# Reading a minibinder interface on ribosomal protein bL9

The binder covers two patches on the large ribosomal subunit protein bL9 of Halorhodospira halophila. One is a largely helical surface of tyrosines, with a glycine, an asparagine and a proline among them. The other is an arginine-rich stretch that runs from a helix into a loop.

Target sequence: MELILLEKVSNLGNLGDRVRVRPGYGRNYLLPYGKAKMATEENIRYFEERRAELEKAAREAEQAAQARLEQLQELTLTIKAKVGEQGKLFGSVGPADIAEAAEQAGVELARREVRMPEGPIRVAGEYDVQVSLYTDVEGTVKVVVEGDAS

The starting design is a helical minibinder of 94 residues: SIKEDIRSLKRLLQLAKEPKELNDELEYYIKDLPEIINEYPEIDEEDADIAFGIVFELHVLGKLTEEIRKRLVKVVKNIIKQLEEILAEEEANQ

Predicted starting complex, target first:
Amino acid sequence: MELILLEKVSNLGNLGDRVRVRPGYGRNYLLPYGKAKMATEENIRYFEERRAELEKAAREAEQAAQARLEQLQELTLTIKAKVGEQGKLFGSVGPADIAEAAEQAGVELARREVRMPEGPIRVAGEYDVQVSLYTDVEGTVKVVVEGDAS
Amino acid sequence: SIKEDIRSLKRLLQLAKEPKELNDELEYYIKDLPEIINEYPEIDEEDADIAFGIVFELHVLGKLTEEIRKRLVKVVKNIIKQLEEILAEEEANQ
């Protein structure tokens, strides 16, 4: 299956690249998610006529995401939580809590941009939490979960 | 890296095993799955096609049914095992 990419796809190609993929990958993911179109003459012509505009928009989005990542990497997000013995939280700190702390610190961060592959934080301490802001724009933000003394 | 991809799939597996509604975190790891599979041509074609099909079903339905959940858990386990075999071969050849 031959496609033309409408956005950067990790490990496959950049906006405007013509790629050959497994039929299931194209039919069940790239096409329905709007990440590519069939590489027909009509679609290629339509894309080529709009290439400069699409590439500019993609570069600006990537640059904005990179700038936002740099701002996050300069922050330490402090979250106060109630703790019991040995610093164990009565609840947990998840992606939504981290996104809210970033917004309060003046940097836009959506909960879907926060990655916690080992699950939410359940113990007070210092953490490097993964964020993914754009295709291949990924990093960490420092999060400190402090016990809230009464 | 293949270690990071294995961690991502293990998180997906953990989330999928719980009888929960589709949420932003689960959706992220589900969308990550086809991109991981594409990185490793060694992954069995039948397992890859099952995974791609599940991703499409979830995209269309917008919810995680019990039937889809069971198939997702099974195929993700198979793919994790295959990535672990690839990693073990790479480490043995170093």
């Amino acid at each position: 299956m031959e496609l033309i990419l409408l956005e950067k796809v990790s490990n496959l190609g950049n906006l405007g690249d013509r790629v050959r993929v497994r039929p299931g990958y194209g039919r069940n993911y790239l096409l329905p998610y709007g990440k590519a179109k069939m590489a027909t003459e009509e679609n290629i012509r339509y894309f080529e006529e709009r290439r400069a505009e699409l590439e500019k928009a993609a570069r600006e989005a990537e640059q904005a995401a990179q700038a936002r990542l740099e701002q996050l990497q300069e922050l330490t997000l402090t979250i106060k939580a109630k703790v019991g013995e040995q610093g164990k939280l009565f609840g947990s700190v998840g992606p939504a809590d981290i996104a809210e702390a970033a917004e309060q610190a003046g940097v836009e961060l959506a909960r879907r941009e926060v990655r916690m592959p080992e699950g939410p934080i359940r113990v007070a301490g210092e953490y490097d939490v993964q964020v993914s802001l754009y295709t291949d724009v990924e990093g960490t933000v420092k999060v400190v979960v402090e016990g809230d003394a009464s | 890296s293949i270690k990071e991809d294995i961690r991502s799939l293990k998180r997906l597996l953990q989330l999928a095993k719980e009888p929960k509604e589709l949420n932003d975190e689960l959706e992220y790891y589900i969308k990550d799955l086809p991109e991981i599979i594409n990185e490793y041509p060694e992954i069995d074609e039948e397992d890859a096609d099952i995974a791609f099909g599940i991703v499409f079903e979830l995209h269309v339905l917008g919810k995680l049914t019990e039937e889809i959940r069971k198939r997702l858990v099974k195929v993700v386990k198979n793919i994790i095992k295959q990535l672990e075999e690839i990693l073990a071969e790479e480490e043995a050849n170093q």

The structures and binding effects described here are all computed predictions, and experiments might tell a different story.

At the start, the binder's second and third helices cover target Tyr25, Tyr29 and Tyr33. The second helix also reaches target Arg111 and Arg115, while the first touches target Pro117. Each mutant is built on, and compared with, the best design so far, called the baseline.

## 1. Aspartate 49 to leucine, phenylalanine 52 to tyrosine

With aspartate 49 changed to leucine and phenylalanine 52 to tyrosine, both in the third helix, predicted affinity falls sharply. Binder Phe52 originally rests against target Arg22, Gly24 and Tyr25, while binder Asp49 grazes that glycine. The mutant cannot be placed reliably on the target. An added hydroxyl may crowd a close fit, or leucine may suit its surroundings poorly, but the effects cannot be separated. The baseline stands.

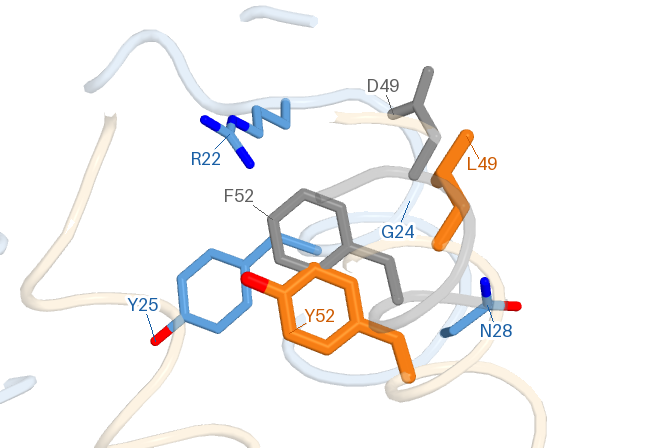
Phenylalanine 52 to tyrosine and aspartate 49 to leucine, with old side chains in gray, new ones in orange, and target Arg22, Gly24, Tyr25 and Asn28 in blue. Dashes in these pictures mark polar contacts in a single prediction; the text goes by what most predictions agree on, which may be fewer bonds.

## 2. Aspartate 24 to glutamate, proline 34 to alanine

Changing aspartate 24 to glutamate and proline 34 to alanine in the second helix is expected to help, and both mutations enter the baseline. Binder position 24 trades a salt bridge with target Arg111 for packing against target Arg112. Binder Ala34 keeps the proline's contacts with target Tyr25 and Tyr29, and binder Lys31 now also meets the latter. Alanine restores a backbone hydrogen-bond donor and may steady the helix, though either mutation could be responsible.

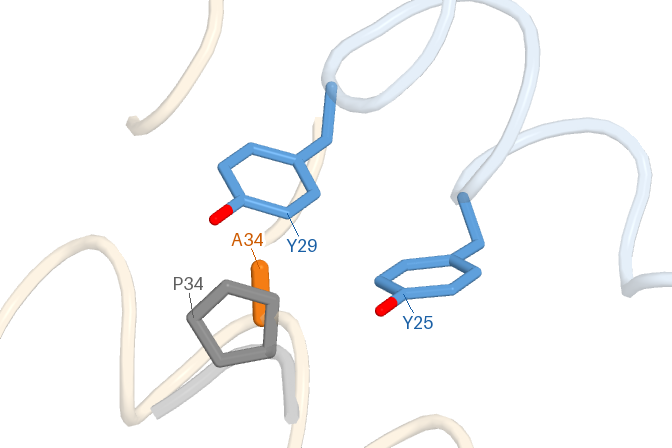
Proline 34 to alanine, beside target Tyr25 and Tyr29.

## 3. Asparagine 38 to methionine, phenylalanine 56 to threonine

This mutant takes asparagine 38 to methionine and phenylalanine 56 to threonine. Predicted affinity falls steeply, so neither is kept. In the baseline, binder Asn38 on the second helix lies against target Tyr25, and binder Phe56 on the third covers target Asn28 and Pro32. No trustworthy arrangement emerges for the mutant, and this pair alone cannot show whether the lost amide or the lost ring matters.

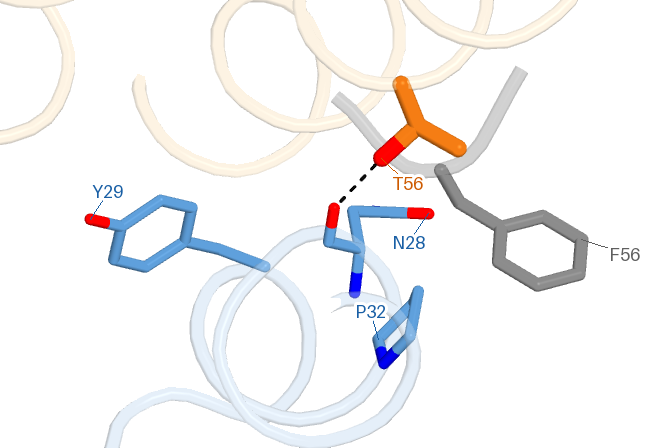
Phenylalanine 56 to threonine, near target Asn28, Tyr29 and Pro32.

## 4. Asparagine 23 to aspartate, asparagine 38 to glutamine

Mutating asparagine 23 to aspartate and asparagine 38 to glutamine leaves predicted affinity about level, and the baseline stays. Binder position 23 sits in a loop with no lasting target contact either way. The longer binder Gln38 still meets target Tyr25 and adds contact with target Val21 and a hydrogen bond to the backbone of target Arg22. Elsewhere contacts come and go. A longer amide appears to be tolerated here.

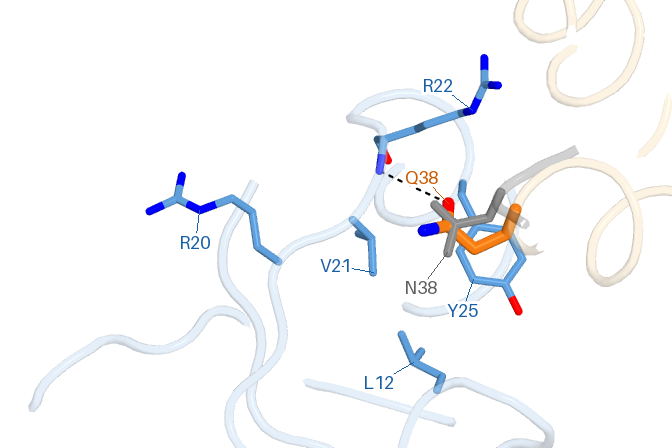
Asparagine 38 to glutamine, with target Val21, Arg22 and Tyr25 among its neighbors.

## 5. Tyrosine 29 to glutamate

Changing the binder's tyrosine 29 to glutamate is expected to hurt badly, and the mutation is dropped. This second-helix tyrosine only brushes target Pro117, yet the mutant has no dependable docked position. So faint a contact does not explain the loss. The ring may support the binder's own fold, or a negative charge may be unwelcome here.

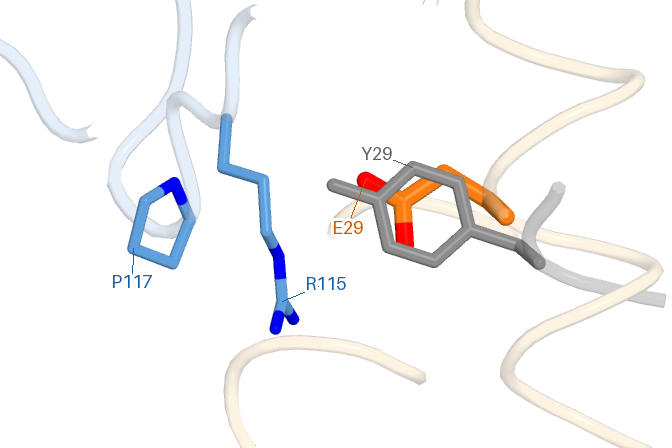
Binder tyrosine 29 to glutamate, near target Arg115 and Pro117.

## 6. Glutamate 35 to lysine, histidine 59 to arginine

When glutamate 35 goes to lysine and histidine 59 to arginine, predicted affinity falls, and the baseline holds. On the second helix, binder Lys35 still touches target Tyr29 but loses the glutamate's hydrogen bond to it and brings positive charge near target Arg115. On the third, binder Arg59 preserves the histidine's contacts with target Pro32 and Tyr33. The charge reversal is a plausible cause, although it is not tested alone.

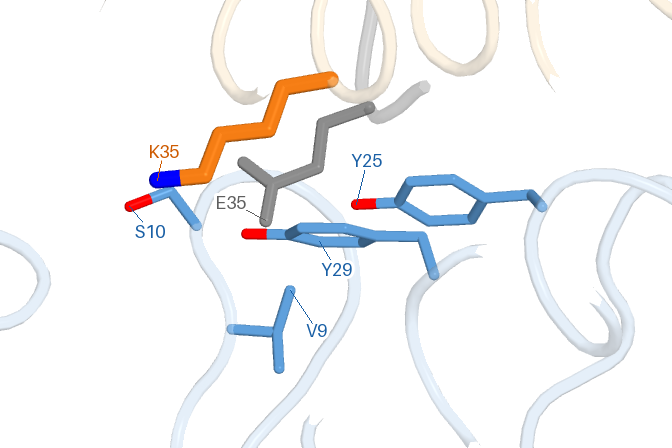
Glutamate 35 to lysine, with target Val9, Ser10, Tyr25 and Tyr29.

## 7. Phenylalanine 56 to glycine

With phenylalanine 56 changed to glycine, predicted affinity rises, and this mutant becomes the baseline. The ring had covered target Asn28 and Pro32, whereas glycine barely reaches the asparagine. Binder Val55 also loses touch with target Tyr33. Lost contacts do not account for a gain, but perhaps the bulky ring keeps the third helix from settling comfortably. A side chain can touch the target without helping.

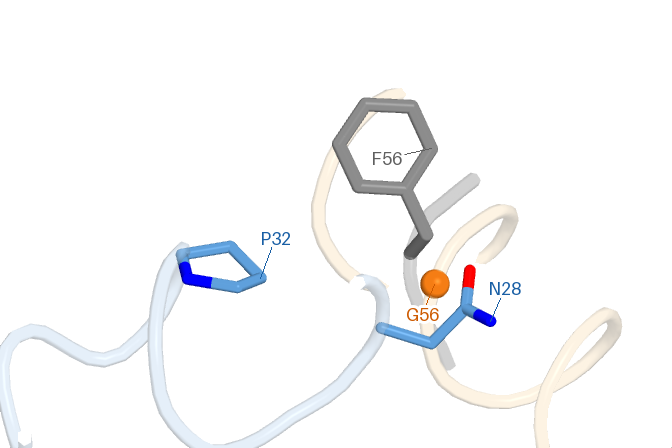
Phenylalanine 56 to glycine, opposite target Asn28 and Pro32.

## 8. Arginine 11 to methionine, phenylalanine 52 to leucine

Together, arginine 11 to methionine and phenylalanine 52 to leucine are expected to hurt greatly, and neither is retained. Binder Arg11 on the first helix rests on target Pro117, while methionine merely skims that loop. Binder Leu52 still meets target Gly24 and Tyr25, but a hydrogen bond from its backbone replaces the packing against target Asn28. Leucine may fill this site less well than a flat ring, though the looser first-helix contact could matter as much.

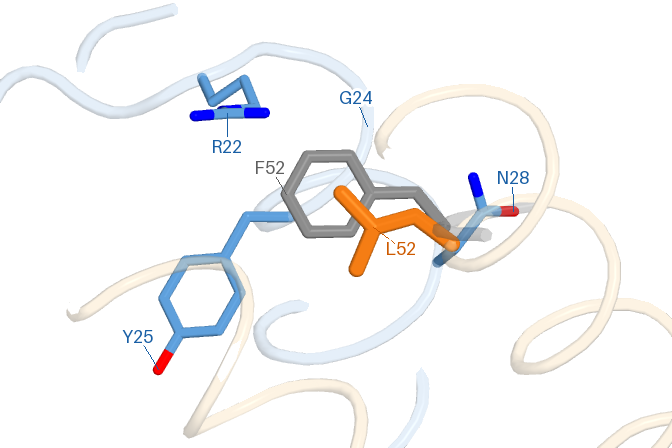
Phenylalanine 52 to leucine, among target Arg22, Gly24, Tyr25 and Asn28.

## 9. Isoleucine 79 to valine

Shortening isoleucine 79 to valine makes no appreciable difference to predicted affinity, so the baseline is unchanged. Neither side chain has a steady contact with the target from this site in the fourth helix. The binder seems to absorb the loss of a methyl group away from the interface.

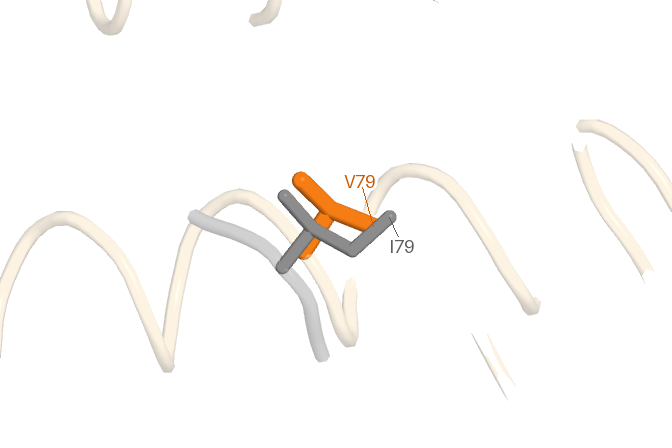
Isoleucine 79 to valine, with no target residue close enough to draw.

## 10. Isoleucine 37 to valine

After isoleucine 37 is changed to valine in the second helix, predicted affinity holds roughly steady, and the baseline keeps isoleucine. Both residues make only glancing contact with target Arg22. Both are also branched and hydrophobic, which probably makes them easy to exchange.

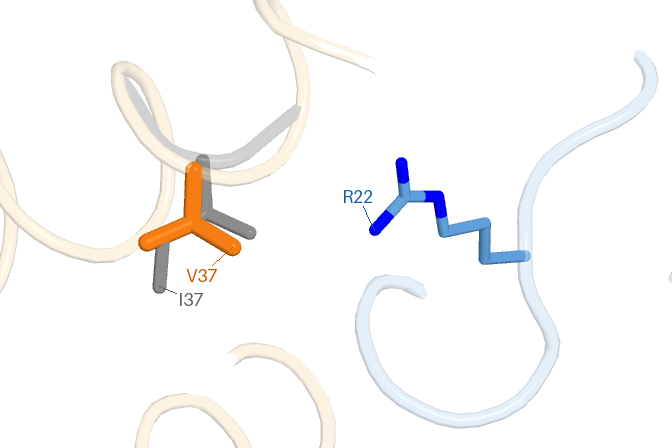
Isoleucine 37 to valine, next to target Arg22.

## 11. Tyrosine 28 to leucine, isoleucine 37 to valine

Here tyrosine 28 to leucine is paired with isoleucine 37 to valine. Predicted affinity rises sharply, and both join the baseline. Binder Tyr28 had packed against and hydrogen-bonded to target Arg115. Leucine instead lies against target Arg112, while binder Asp32, a turn along the second helix, gains a salt bridge with target Arg115. The backbone of binder Val37 hydrogen-bonds to target Arg22.

Since valine alone changes little, leucine probably drives the gain, although the two may cooperate. Removing the tyrosine may free the arginine to pair with a charged partner.

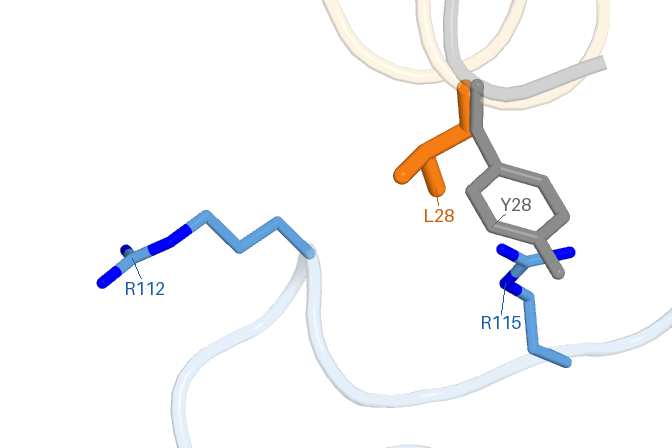
Tyrosine 28 to leucine, beside target Arg112 and Arg115.

## 12. Arginine 7 to lysine, asparagine 38 to methionine

Mutating arginine 7 to lysine and asparagine 38 to methionine brings a large fall in predicted affinity, and both are set aside. Binder Arg7 in the first helix had rested on target Pro117 and formed a salt bridge with target Glu118, while binder Asn38 met target Tyr25. The mutant's placement is too uncertain to read contacts from. Lysine preserves the charge, and methionine 38 also appears in mutant 3, so suspicion leans toward the methionine.

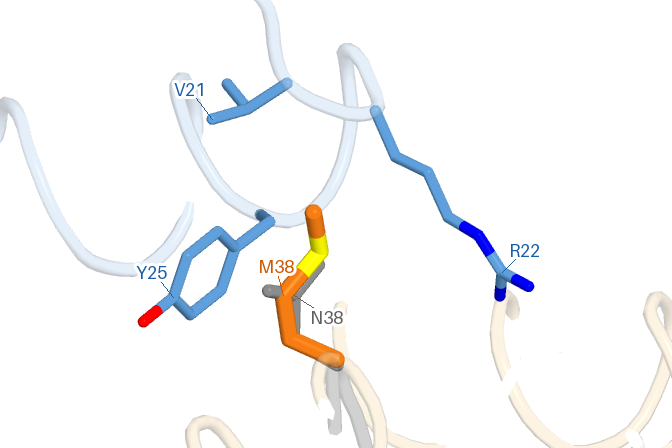
Asparagine 38 to methionine, near target Val21, Arg22 and Tyr25.

## 13. Lysine 31 to phenylalanine

The mutation of lysine 31 to phenylalanine is expected to hurt severely, so lysine stays. Both side chains lie against target Tyr29 and Tyr33. Elsewhere, however, binder Glu24 loses its salt bridge with target Arg111 and its packing on target Arg112, and binder Val37 loses its backbone hydrogen bond. A rigid ring may displace the second helix where a flexible lysine can adapt to the tyrosines.

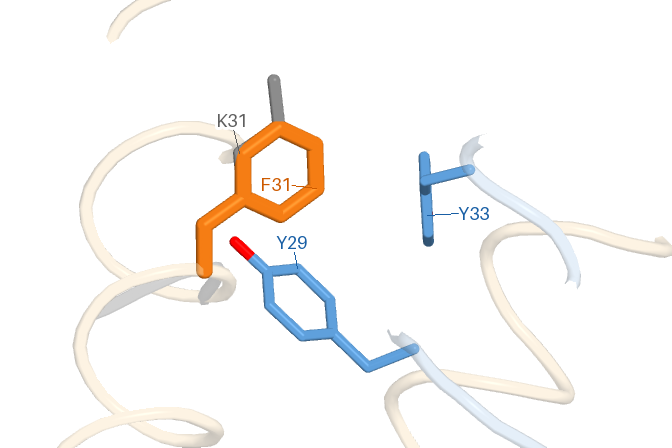
Lysine 31 to phenylalanine, against target Tyr29 and Tyr33.

## 14. Glutamate 39 to aspartate, histidine 59 to tyrosine

With glutamate 39 changed to aspartate and histidine 59 to tyrosine, predicted affinity falls, and the baseline remains. Binder Asp39, in the second helix, hydrogen-bonds to target Asn11, which the glutamate hardly reaches. Binder Tyr59 retains the contacts with target Pro32 and Tyr33. These local contacts do not explain the decline. More distant losses, including the salt bridge from binder Glu24 to target Arg111, suggest a shift in overall fit.

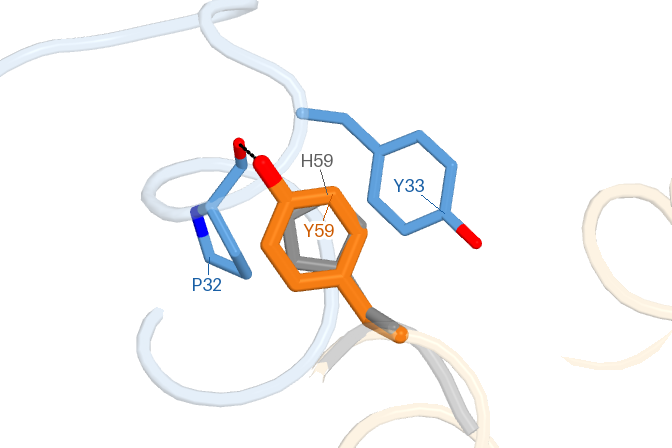
Histidine 59 to tyrosine, beside target Pro32 and Tyr33.

## 15. Asparagine 38 to methionine

On its own, asparagine 38 to methionine is expected to hurt a great deal, and it is not adopted. The asparagine sits against target Tyr25, but with methionine no convincing complex is modelled. This mutation could therefore suffice to explain mutants 3 and 12, leaving its partners there unjudged. Because the similarly sized glutamine is tolerated in mutant 4, losing the polar amide seems more damaging than adding length.

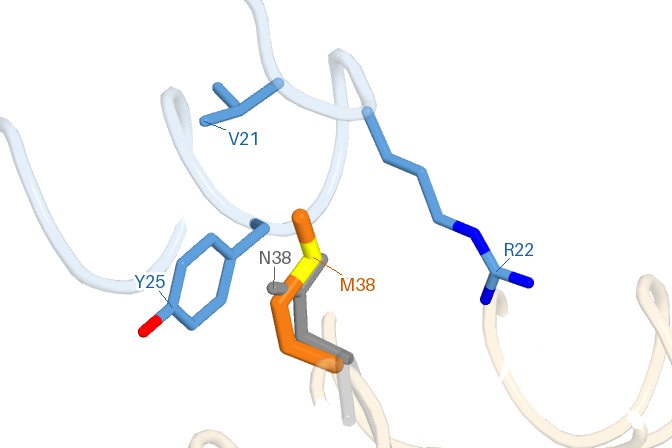
Asparagine 38 to methionine, shown with target Val21, Arg22 and Tyr25.

## 16. Glutamate 24 to glutamine, aspartate 32 to glutamine

Changing glutamate 24 to glutamine and aspartate 32 to glutamine makes predicted affinity fall far below the baseline, which keeps both acids. Binder Gln24 touches target Arg111 without the former salt bridge, and binder Gln32 scarcely reaches target Arg115, the aspartate's partner. Neutral amides cannot offset the arginines' positive charge, a likely reason for the loss, though each mutation's share is unknown.

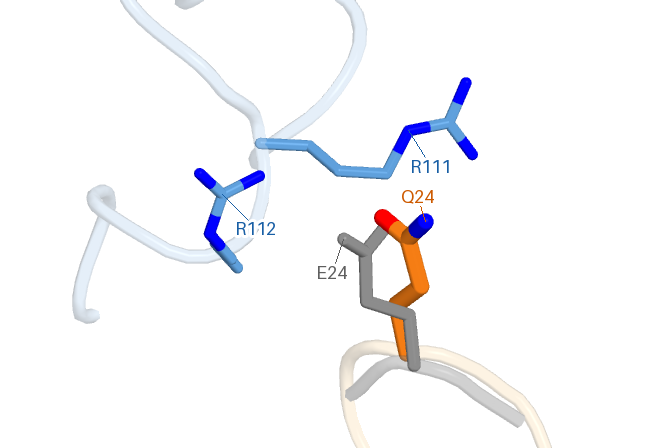
Glutamate 24 to glutamine, facing target Arg111 and Arg112.

## 17. Aspartate 32 to serine, alanine 34 to methionine

The combination of aspartate 32 to serine and alanine 34 to methionine is expected to hurt heavily and is discarded. In the baseline, binder Asp32 pairs with target Arg115 and binder Ala34 tucks against target Tyr29. How the mutant would sit is unclear. Serine removes the charge, while methionine may be too large for a site that accepts alanine or proline, and either could contribute.

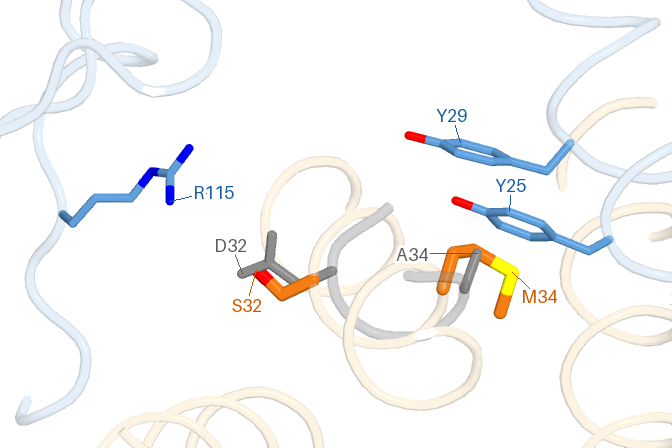
Alanine 34 to methionine and aspartate 32 to serine, with target Tyr25, Tyr29 and Arg115.

## 18. Lysine 20 to proline

With lysine 20 changed to proline, predicted affinity probably falls, and the baseline is retained. Neither residue makes a lasting contact with the target from this binder loop, so direct contacts offer no explanation. Proline restricts the backbone and might alter how the neighboring helices are presented.

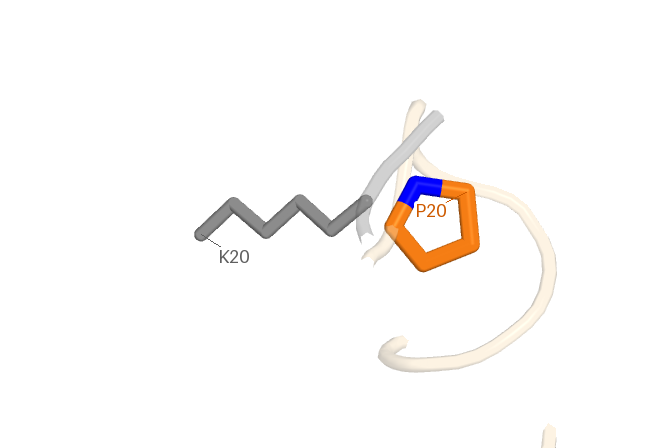
Lysine 20 to proline, with no target residue near enough to be shown.

## 19. Glutamate 24 to tryptophan

Mutating glutamate 24 to tryptophan leaves predicted affinity essentially unchanged, so glutamate stays. The salt bridge with target Arg111 disappears, but the broad ring lies against target Pro95, Arg111 and Arg112. Packing may compensate for the lost charge. An acid is thus not essential here, which hints that losing binder Asp32 matters in mutant 16.

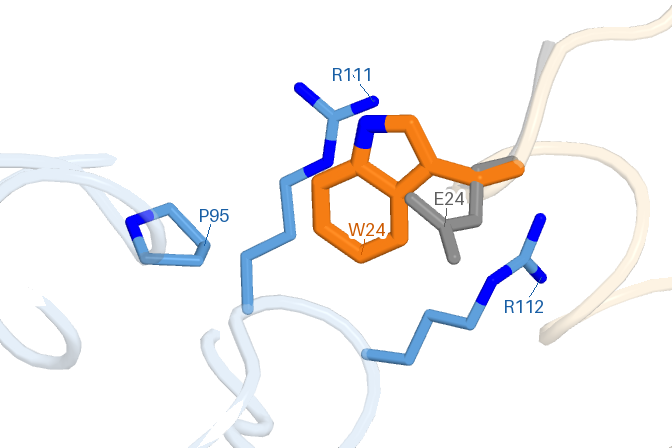
Glutamate 24 to tryptophan, alongside target Pro95, Arg111 and Arg112.

## The resulting design

Mutant 11 is the best overall, with predicted affinity far above that of the start. It carries aspartate 24 to glutamate, tyrosine 28 to leucine, proline 34 to alanine, isoleucine 37 to valine and phenylalanine 56 to glycine.

Final sequence: SIKEDIRSLKRLLQLAKEPKELNEELELYIKDLAEIVNEYPEIDEEDADIAFGIVGELHVLGKLTEEIRKRLVKVVKNIIKQLEEILAEEEANQ

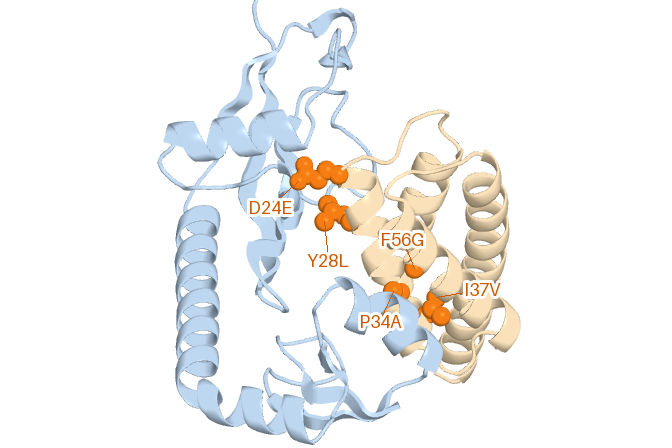
The whole final complex, with the target in pale blue, the binder in pale orange and side chains that differ from the start as orange spheres.

## What this target wants from a binder

At the arginine-rich patch, the predictions favor negative charge combined with nonpolar packing. Binder Asp32 pairs with target Arg115, binder Leu28 lies against target Arg112, and binder position 24 accepts either glutamate or tryptophan. Binder Arg7 and Arg11 cover the loop around target Pro117, though neither is tested alone.

At the tyrosine patch, they favor a binder with flexible lysine at 31, small alanine at 34, a polar amide at 38 and glycine over phenylalanine at 56. Paired mutations give more tentative support for keeping binder Glu35, which hydrogen-bonds to target Tyr29, binder Phe52 over target Gly24 and Tyr25, and binder His59 against target Pro32 and Tyr33.

The predictions argue against methionine at binder position 38, phenylalanine at 31, glutamate at 29 and neutralizing 24 and 32 together. Positive charge at 35 and bulk at 34 are also suspect. Although this surface is rich in aromatic rings, placing larger hydrophobic side chains against them brings no predicted gain in these mutants.